# Mutating a nanobody against a Streptomyces ester cyclase

The target is an ester cyclase from Streptomyces: MDKKSLEELIIRYQDEVLNGHNDDLMAEIFHPDFRGETDESALEMETQGDDVRAARDFMVELRSKVAELRYTCTEMHWDGDVLRMQWTVEGIHTGTLMGFPPTNRRFAFSYPNWARFKDGRIIAARSEWDEKKLADILGA

The starting nanobody, numbered sequentially along its chain: EVQLVESGGGLVQAGGSLRLSCAASGSDISFYRVGWYRQAPGKQRVVVASITPSGTASYSNSVKGRFTISRDNAKNTVYLQMNSLKPEDTAVYYCWLNLFFALDYWGQGTQVTVSS

Modelled complex:
């Protein structure tokens, strides 16, 4: 698949899954051998499809804790075969999230993300969250 | 702040058993992939076992069949049952939590020493 088609895959992921909640499309977006973990020793242990399920479970949980949850990919550029992205997540913090009690205030949190692809699907990805910034946003 | 405290390490004879525990605080572990890594003297830290939020466990080939990872989400605790221990299992064992492939948290480690 060419790079433009892969960028369209990311926008489809944003619009249909992240924002549209059509989670059954995860299998069309993520490779069944997808690994979110970047530690090389963990790659020898990856169970079949469980990282896709873990990502799906996290998205569902986040939706239950954040009202009006919305994701926006604000930037994409290619670094060889790696797609580097900037994402913004926003919403209203209405439930206890990662140990932080709800503030009931609107927030926005931006973070870089990268992805690699195999057979037209995401095979590896990682977000680079700033833990201190996230804690400040969620009420620490 | 997420904090992890390992316990249950110690000295044991080859063929023996130990059970490691990792108590988490500051977040609900039910949303995390959790695991155990170990670092033998002079070697890199390597994964031993992990368990997904859905409960699927994975093991390195060197421990498969001898070690069992489990989680008790109600107690916010992760366990590693280590049976049929060998001298090559001697290492510092670290508890690990991973959130959405974006944040990793590590414990301080607990020493396991297996004597022949």
């Amino acid at each position: 698949m060419d790079k433009k088609s892969l960028e369209e895959l990311i926008i489809r992921y944003q619009d249909e899954v992240l924002n549209g909640h059509n989670d059954d499309l995860m299998a069309e977006i993520f490779h069944p051998d997808f690994r979110g973990e970047t530690d090389e020793s963990a790659l020898e242990m990856e169970t079949q499809g469980d990282d896709v399920r873990a990502a799906r479970d996290f998205m569902v949980e986040l939706r239950s804790k954040v009202a009006e949850l919305r994701y926006t990919c604000t930037e994409m550029h290619w670094d060889g075969d790696v797609l580097r992205m900037q994402w913004t997540v926003e919403g209203i913090h209405t439930g206890t999230l990662m140990g932080f009690p709800p503030t009931n205030r609107r927030f926005a949190f931006s973070y870089p993300n990268w992805a690699r692809f195999k057979d037209g699907r995401i095979i590896a990805a990682r977000s680079e969250w700033d833990e201190k910034k996230l804690a400040d946003i969620l009420g620490a | 702040e997420v904090q992890l405290v390992e316990s249950g390490g110690g000295l044991v004879q080859a063929g023996g058993s130990l059970r490691l525990s990792c108590a988490a605080s500051g977040s609900d572990i039910s949303f995390y992939r959790v695991g155990w890594y170990r670092q033998a003297p002079g070697k890199q830290r390597v994964v031993v076992a992990s368990i997904t939020p859905s409960g699927t466990a994975s093991y390195s080939n060197s421990v498969k069949g001898r070690f069992t990872i489990s989680r008790d989400n109600a107690k916010n605790t992760v366990y590693l049952q280590m049976n049929s221990l060998k001298p090559e299992d001697t290492a510092v064992y670290y508890c690990w939590l991973n959130l959405f492939f974006a944040l990793d948290y590590w414990g301080q480690g607990t020493q396991v020493t297996v004597s022949s």

Every structure and every verdict on binding here is a computed prediction, not an experimental measurement.

## Alanine 102 to arginine

In the nanobody's CDR3 loop, Ala102 rests against the target's Ser127 and Trp129. The calculation disfavors arginine here, so the starting design stays. No reliable binding position emerges, perhaps because a long, charged side chain cannot fit where a methyl group sat.

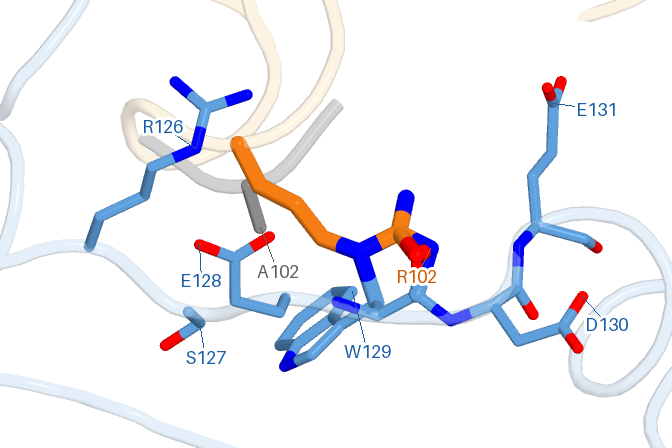
Alanine 102 to arginine, with the old side chain gray, the new one orange and target residues, including Ser127 and Trp129, blue. Throughout, dashed lines are the polar contacts of just the one model drawn; the text follows the consensus of the predictions, so the two can differ.

## Alanine 57 to valine and phenylalanine 100 to tyrosine

Ala57 in CDR2 grazes the target's Thr47, while Phe100 in CDR3 lies against its Ala55, Phe58 and Trp129. The calculation has no real preference, and the pair is set aside.

Val57 only brushes the target's Asp50. Tyr100 keeps the target's Phe58 and Trp129 and trades Ala55 for Met98, suggesting that either aromatic ring can serve.

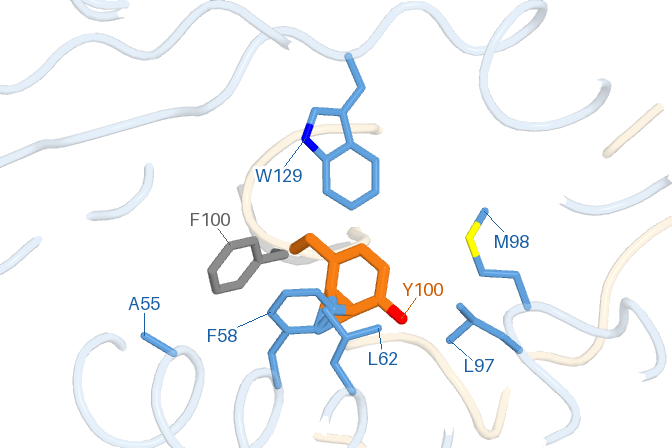
Phenylalanine 100 to tyrosine beside the target's Ala55, Phe58, Met98 and Trp129.

## Serine 50 to tryptophan

Ser50 in CDR2 hardly reaches the target's Met45. This candidate is favored by the calculation and becomes the best design so far.

Trp50 settles against the target's Ala42 and Met45, probably covering a nonpolar patch that serine left exposed. The nanobody also gains hydrogen bonds from Tyr37 to the target's Asp39 and from Ser58 to the target's Glu46 backbone.

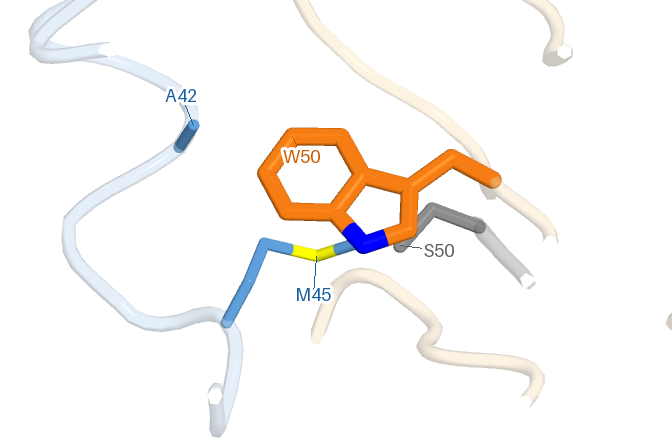
Serine 50 to tryptophan beside the target's Ala42 and Met45.

## Glycine 26 to serine and serine 58 to threonine

Gly26 in CDR1 skims the target's Met98, and Ser58 in CDR2 hydrogen-bonds to its Glu46 backbone. The result is a draw, and neither mutation is kept.

Ser26 finds no lasting partner. Thr58 swaps the hydrogen bond for packing against the target's Met45 and Glu46, apparently an even exchange.

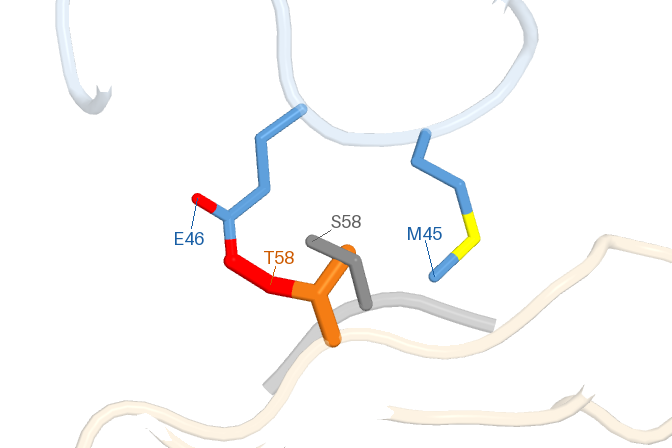
Serine 58 to threonine near the target's Met45 and Glu46.

## Phenylalanine 100 to glycine

The CDR3 ring of Phe100 sits among the target's Ala55, Phe58 and Trp129. Glycine is strongly disfavored by the calculation and is discarded.

The nanobody has no dependable placement. Removing the ring likely empties a hydrophobic pocket and loosens the loop, both of which tyrosine avoided.

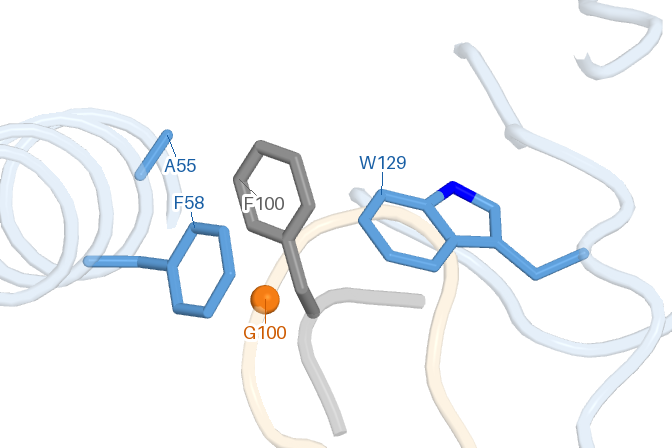
Phenylalanine 100 to glycine, with the target's Ala55, Phe58 and Trp129.

## Aspartate 104 to leucine

Asp104 in CDR3 forms a salt bridge with the target's Arg126 but also lies near its negatively charged Glu37. The calculation disfavors leucine, so aspartate stays.

With the complex now uncertain, the likely lesson is that the salt bridge is worth more than relief from the neighboring like charge.

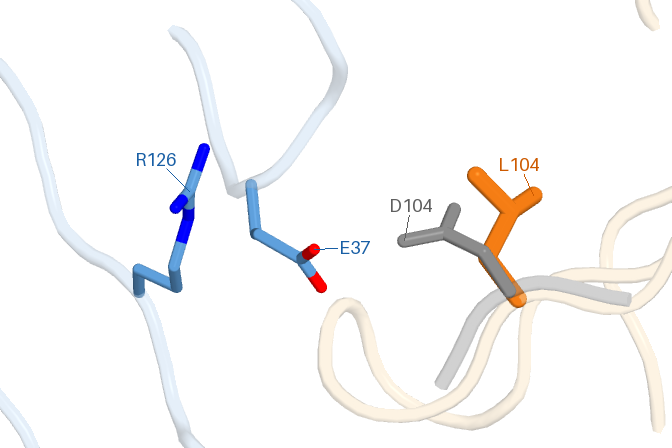
Aspartate 104 to leucine near the target's Glu37 and Arg126.

## Phenylalanine 31 to arginine and leucine 99 to tyrosine

Phe31 in CDR1 leans on the target's Glu61, and Leu99 in CDR3 nestles against its Phe58, Met98 and Trp129. The pair is heavily disfavored and dropped.

No convincing complex forms. Tyrosine may crowd leucine's hydrophobic niche, or arginine may replace phenylalanine poorly; this candidate cannot separate the two.

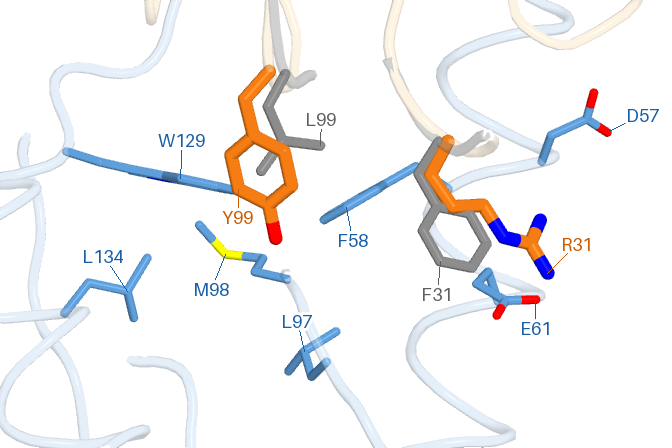
Phenylalanine 31 to arginine and leucine 99 to tyrosine, laid onto the earlier pose, with the target's Phe58, Glu61, Met98 and Trp129.

## Glycine 26 to serine and threonine 56 to isoleucine

Gly26 in CDR1 lies at the fringe of the target's Met98, while Thr56 in CDR2 touches its Asp50. The calculation is indifferent, leaving the best design so far unchanged.

Ser26 remains peripheral, and Ile56 touches the same aspartate. Extra nonpolar bulk seems to offer little beside a charged group.

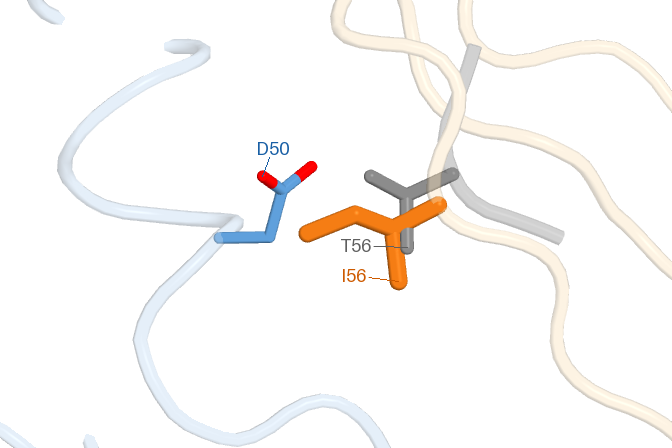
Threonine 56 to isoleucine next to the target's Asp50.

## Serine 27 to glutamate and tyrosine 32 to glutamine

In CDR1, Ser27 hydrogen-bonds to the backbone of the target's Met98, a residue Tyr32 only brushes. This candidate comes out about level and is not adopted.

Glu27 preserves the bond and adds packing, while Gln32 grazes the target's Phe58. The nanobody's Phe100 trades the target's Ala55 for Leu62, so contacts appear to be rearranged without net benefit.

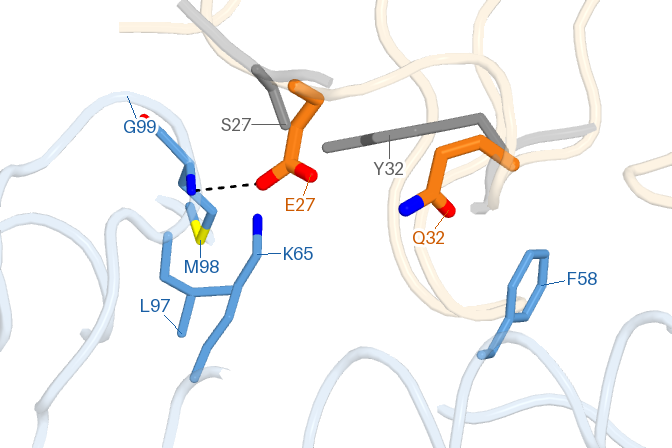
Serine 27 to glutamate and tyrosine 32 to glutamine, with the old binder laid onto the new pose, near the target's Phe58, Met98 and Gly99.

## Glycine 26 to aspartate

Gly26 in CDR1 makes only glancing contact with the target's Met98. Aspartate is neither favored nor disfavored, and glycine remains.

Asp26 is just as distant, and the loss of the bond between the nanobody's Tyr37 and the target's Asp39 has no evident cost. Position 26 seems too peripheral to matter much.

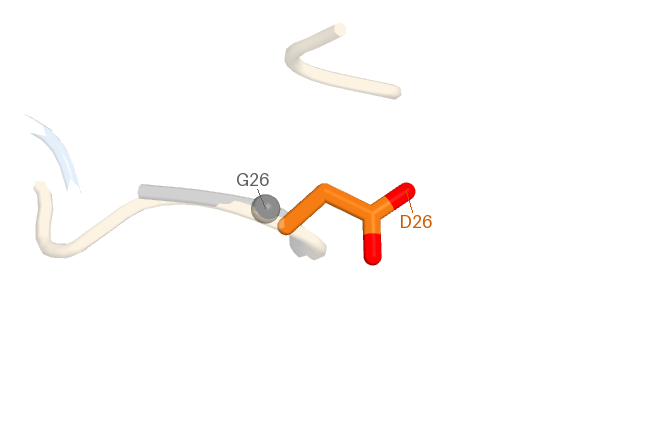
Glycine 26 to aspartate, with no target residue close enough to draw.

## Serine 27 to glycine and leucine 103 to proline

Ser27 in CDR1 bonds to the target's Met98 backbone, and Leu103 in CDR3 rests on its Trp129 and Glu131. The calculation disfavors this candidate, which goes no further.

Gly27 loses its hold. Pro103 keeps leucine's partners, but the nanobody shifts, separating its Leu99 from the target's Met98 and its Phe100 from the target's Phe58. Proline's constrained backbone could be responsible, as could the missing hydrogen bond.

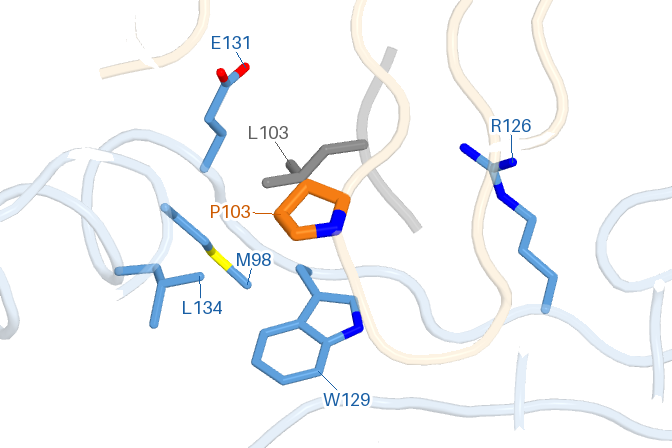
Leucine 103 to proline beside the target's Trp129 and Glu131.

## Threonine 56 to asparagine and asparagine 98 to arginine

Thr56 in CDR2 touches the target's Asp50, while Asn98 in CDR3 scarcely reaches its Glu37 and Arg126. Favored by the calculation, the pair joins Trp50 in the best design so far.

Asn56 adds a hydrogen bond to the target's Asp50, which isoleucine's side chain could not offer, and the nanobody's Phe101 gains contact with the target's Phe34. Arg98 sits near the like charge of the target's Arg126, though nearby acidic residues may compensate. Neither mutation can claim the gain alone.

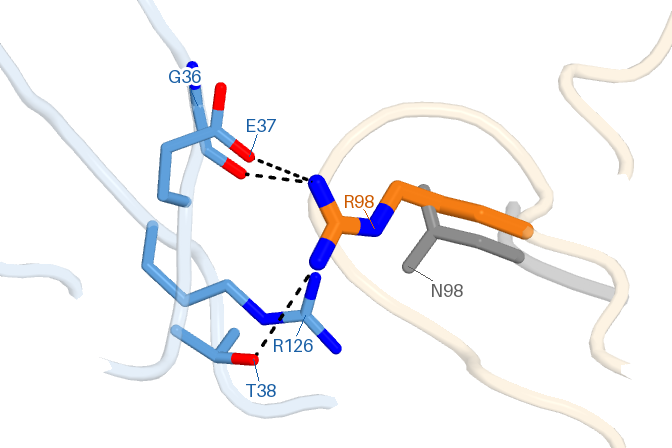
Asparagine 98 to arginine near the target's Glu37 and Arg126.

## Proline 53 to arginine and phenylalanine 101 to isoleucine

Pro53 in CDR2 has no consistent partner. Phe101 in CDR3 fits among the target's Phe34, Gly36, Asp51 and Ala55, its backbone bonded to that of the target's Ser127. The calculation strongly disfavors the combination, and it is dropped.

The binding position becomes uncertain. Suspicion falls on losing the well-enclosed ring, whose flat shape branched isoleucine cannot reproduce, although both mutations could contribute.

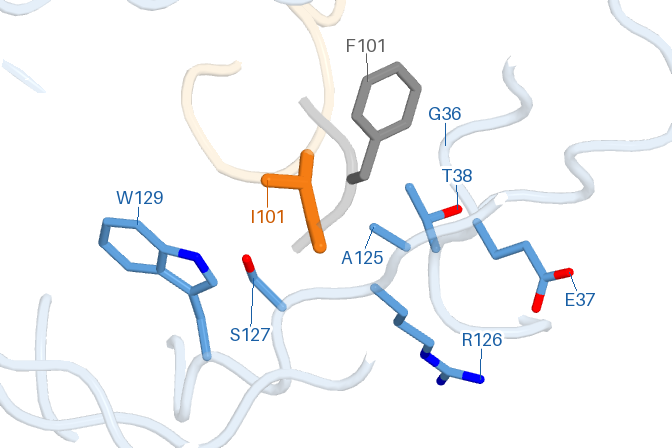
Phenylalanine 101 to isoleucine near the target's Gly36, Arg126 and Ser127.

## Alanine 102 to asparagine and leucine 103 to aspartate

These CDR3 neighbors both lie on the target's Trp129, with Ala102 also touching its Ser127 and Leu103 its Glu131. The polar pair is disfavored and left behind.

Asn102 has no stable contact, and Asp103 only grazes the target's Arg126. The nanobody shifts, and new polar bonds elsewhere apparently fail to repay the lost nonpolar cover on the target's Trp129.

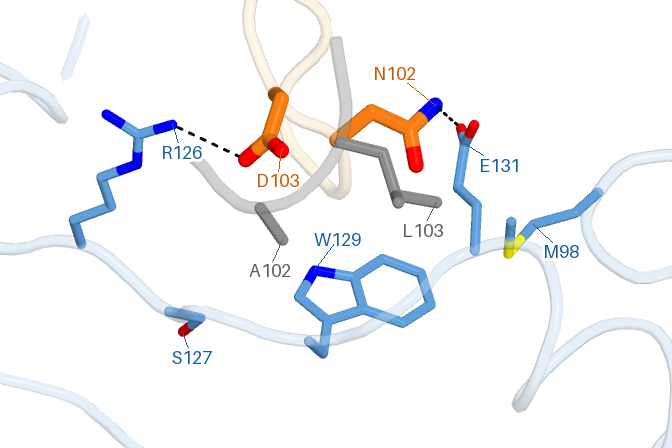
Alanine 102 to asparagine and leucine 103 to aspartate, with the target's Arg126, Ser127, Trp129 and Glu131.

## Tryptophan 50 to serine and alanine 102 to serine

Trp50 in CDR2 covers the target's Ala42 and Met45, and Ala102 in CDR3 meets its Ser127 and Trp129. This candidate is sharply disfavored, so both residues stay.

No trustworthy complex is predicted. Undoing the helpful tryptophan probably explains part of the drop, while the cost of serine at 102 is unresolved.

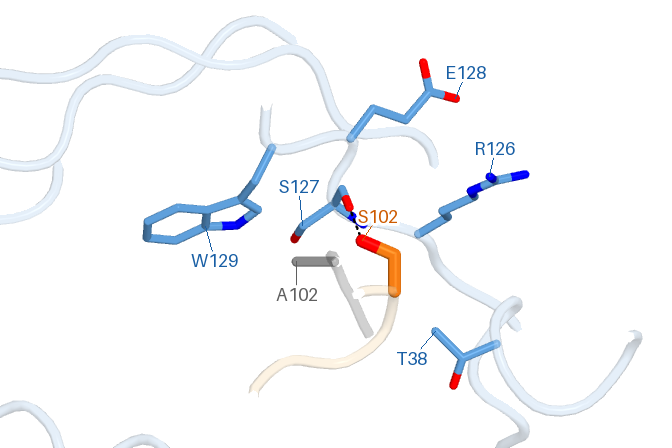
Alanine 102 to serine beside the target's Ser127 and Trp129.

## Asparagine 56 to arginine and leucine 103 to tryptophan

Asn56 in CDR2 hydrogen-bonds to the target's Asp50, while Leu103 in CDR3 contacts its Trp129 and Glu131. The calculation disfavors the larger pair, and neither is retained.

Arg56 forms a salt bridge with the target's Asp50 and a hydrogen bond with its Gln48, but approaches its positive Arg53. Trp103 extends to the target's Met98, while the nanobody's Phe100 loses the target's Trp129. Repulsion or crowding may outweigh the added contacts.

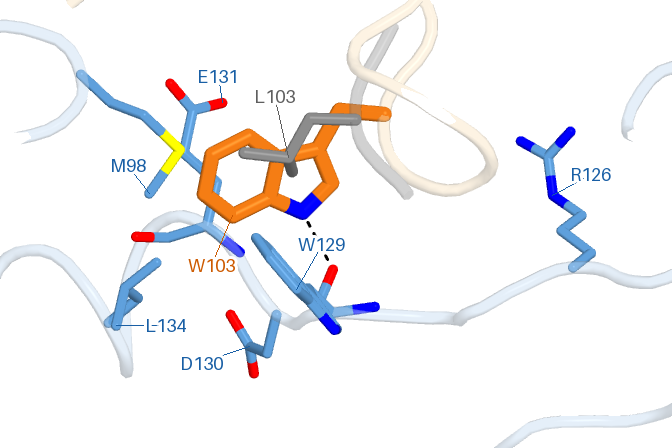
Leucine 103 to tryptophan near the target's Met98, Trp129 and Glu131.

## Tryptophan 50 to serine and asparagine 56 to threonine

In CDR2, Trp50 lies on the target's Ala42 and Met45, and Asn56 bonds to its Asp50. Restoring both starting residues is strongly disfavored, and the best design so far stands.

The nanobody, now carrying only the Arg98 mutation, cannot be placed reliably. That arginine seems insufficient without the CDR2 contacts.

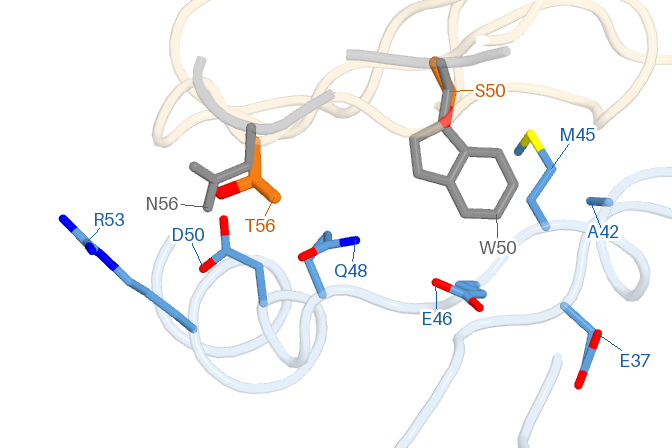
Tryptophan 50 to serine and asparagine 56 to threonine, with the target's Ala42, Met45 and Asp50.

## Proline 53 to arginine and serine 58 to alanine

Within CDR2, Pro53 makes no lasting contact, while Ser58 hydrogen-bonds to the target's Glu46 backbone. The calculation favors this candidate, and both mutations are carried forward.

Arg53 just reaches the target's Glu61, and Ala58 skims its Met45 and Glu46. Elsewhere, the nanobody's Phe31 gains the target's Met98 and Gly99, and its Trp96 meets the target's Glu37. These contacts do not clearly explain the gain. Arg53's acceptance here does point to Ile101 as the problem in their earlier pairing.

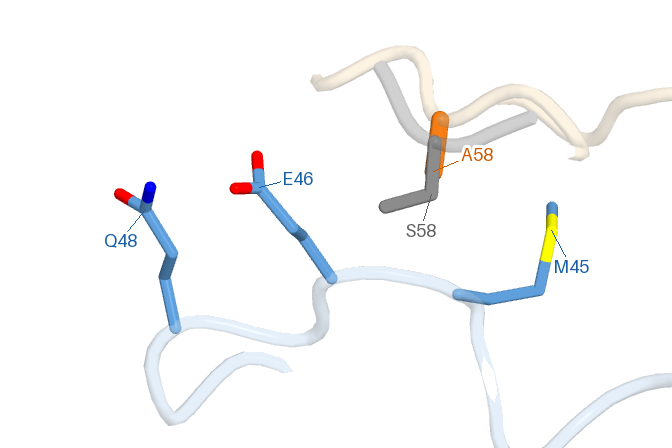
Serine 58 to alanine near the target's Met45, Glu46 and Gln48.

## The best design overall

With Trp50, Arg53, Asn56, Ala58 and Arg98, the last candidate is greatly favored over the start, though its predicted interface is only moderately certain.

Its sequence is: EVQLVESGGGLVQAGGSLRLSCAASGSDISFYRVGWYRQAPGKQRVVVAWITRSGNAAYSNSVKGRFTISRDNAKNTVYLQMNSLKPEDTAVYYCWLRLFFALDYWGQGTQVTVSS

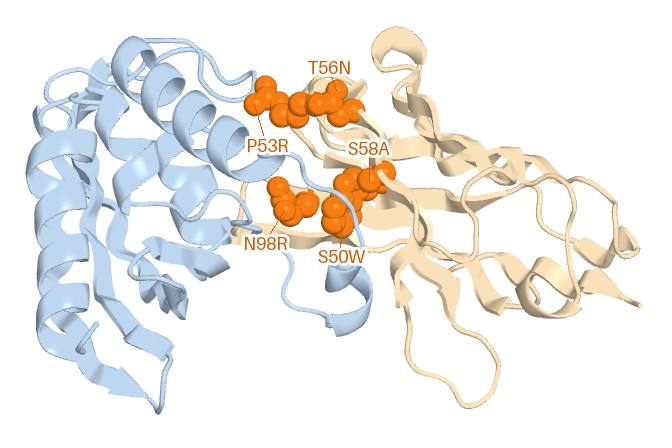
The whole final complex, with the target pale blue, the nanobody pale orange and side chains that differ from the start as orange spheres.

## What this target wants from a binder

The predictions favor a hydrophobic CDR3 against the target's Phe58, Met98, Trp129 and their neighbors. That means an aromatic ring at nanobody position 100 and a small alanine at 102. Leu99, Phe101 and Leu103 also look worth keeping, though each was changed only alongside another mutation.

They also favor tryptophan at 50 over the target's Ala42 and Met45, beside framework contacts from the nanobody's Tyr37 and Val47. Around this packing, the final model matches polar partners: nanobody Asn56 with target Asp50, Asp104 with target Arg126, Tyr105 with target Glu131, Arg33 with target Asp51, and Arg98 with target Glu37 and Asp51.

The calculations argue against shrinking the nanobody's aromatic anchors, putting bulky or polar groups at 102, or making 104 nonpolar. Changes tried at peripheral positions 26, 32 and 57 bring no predicted benefit.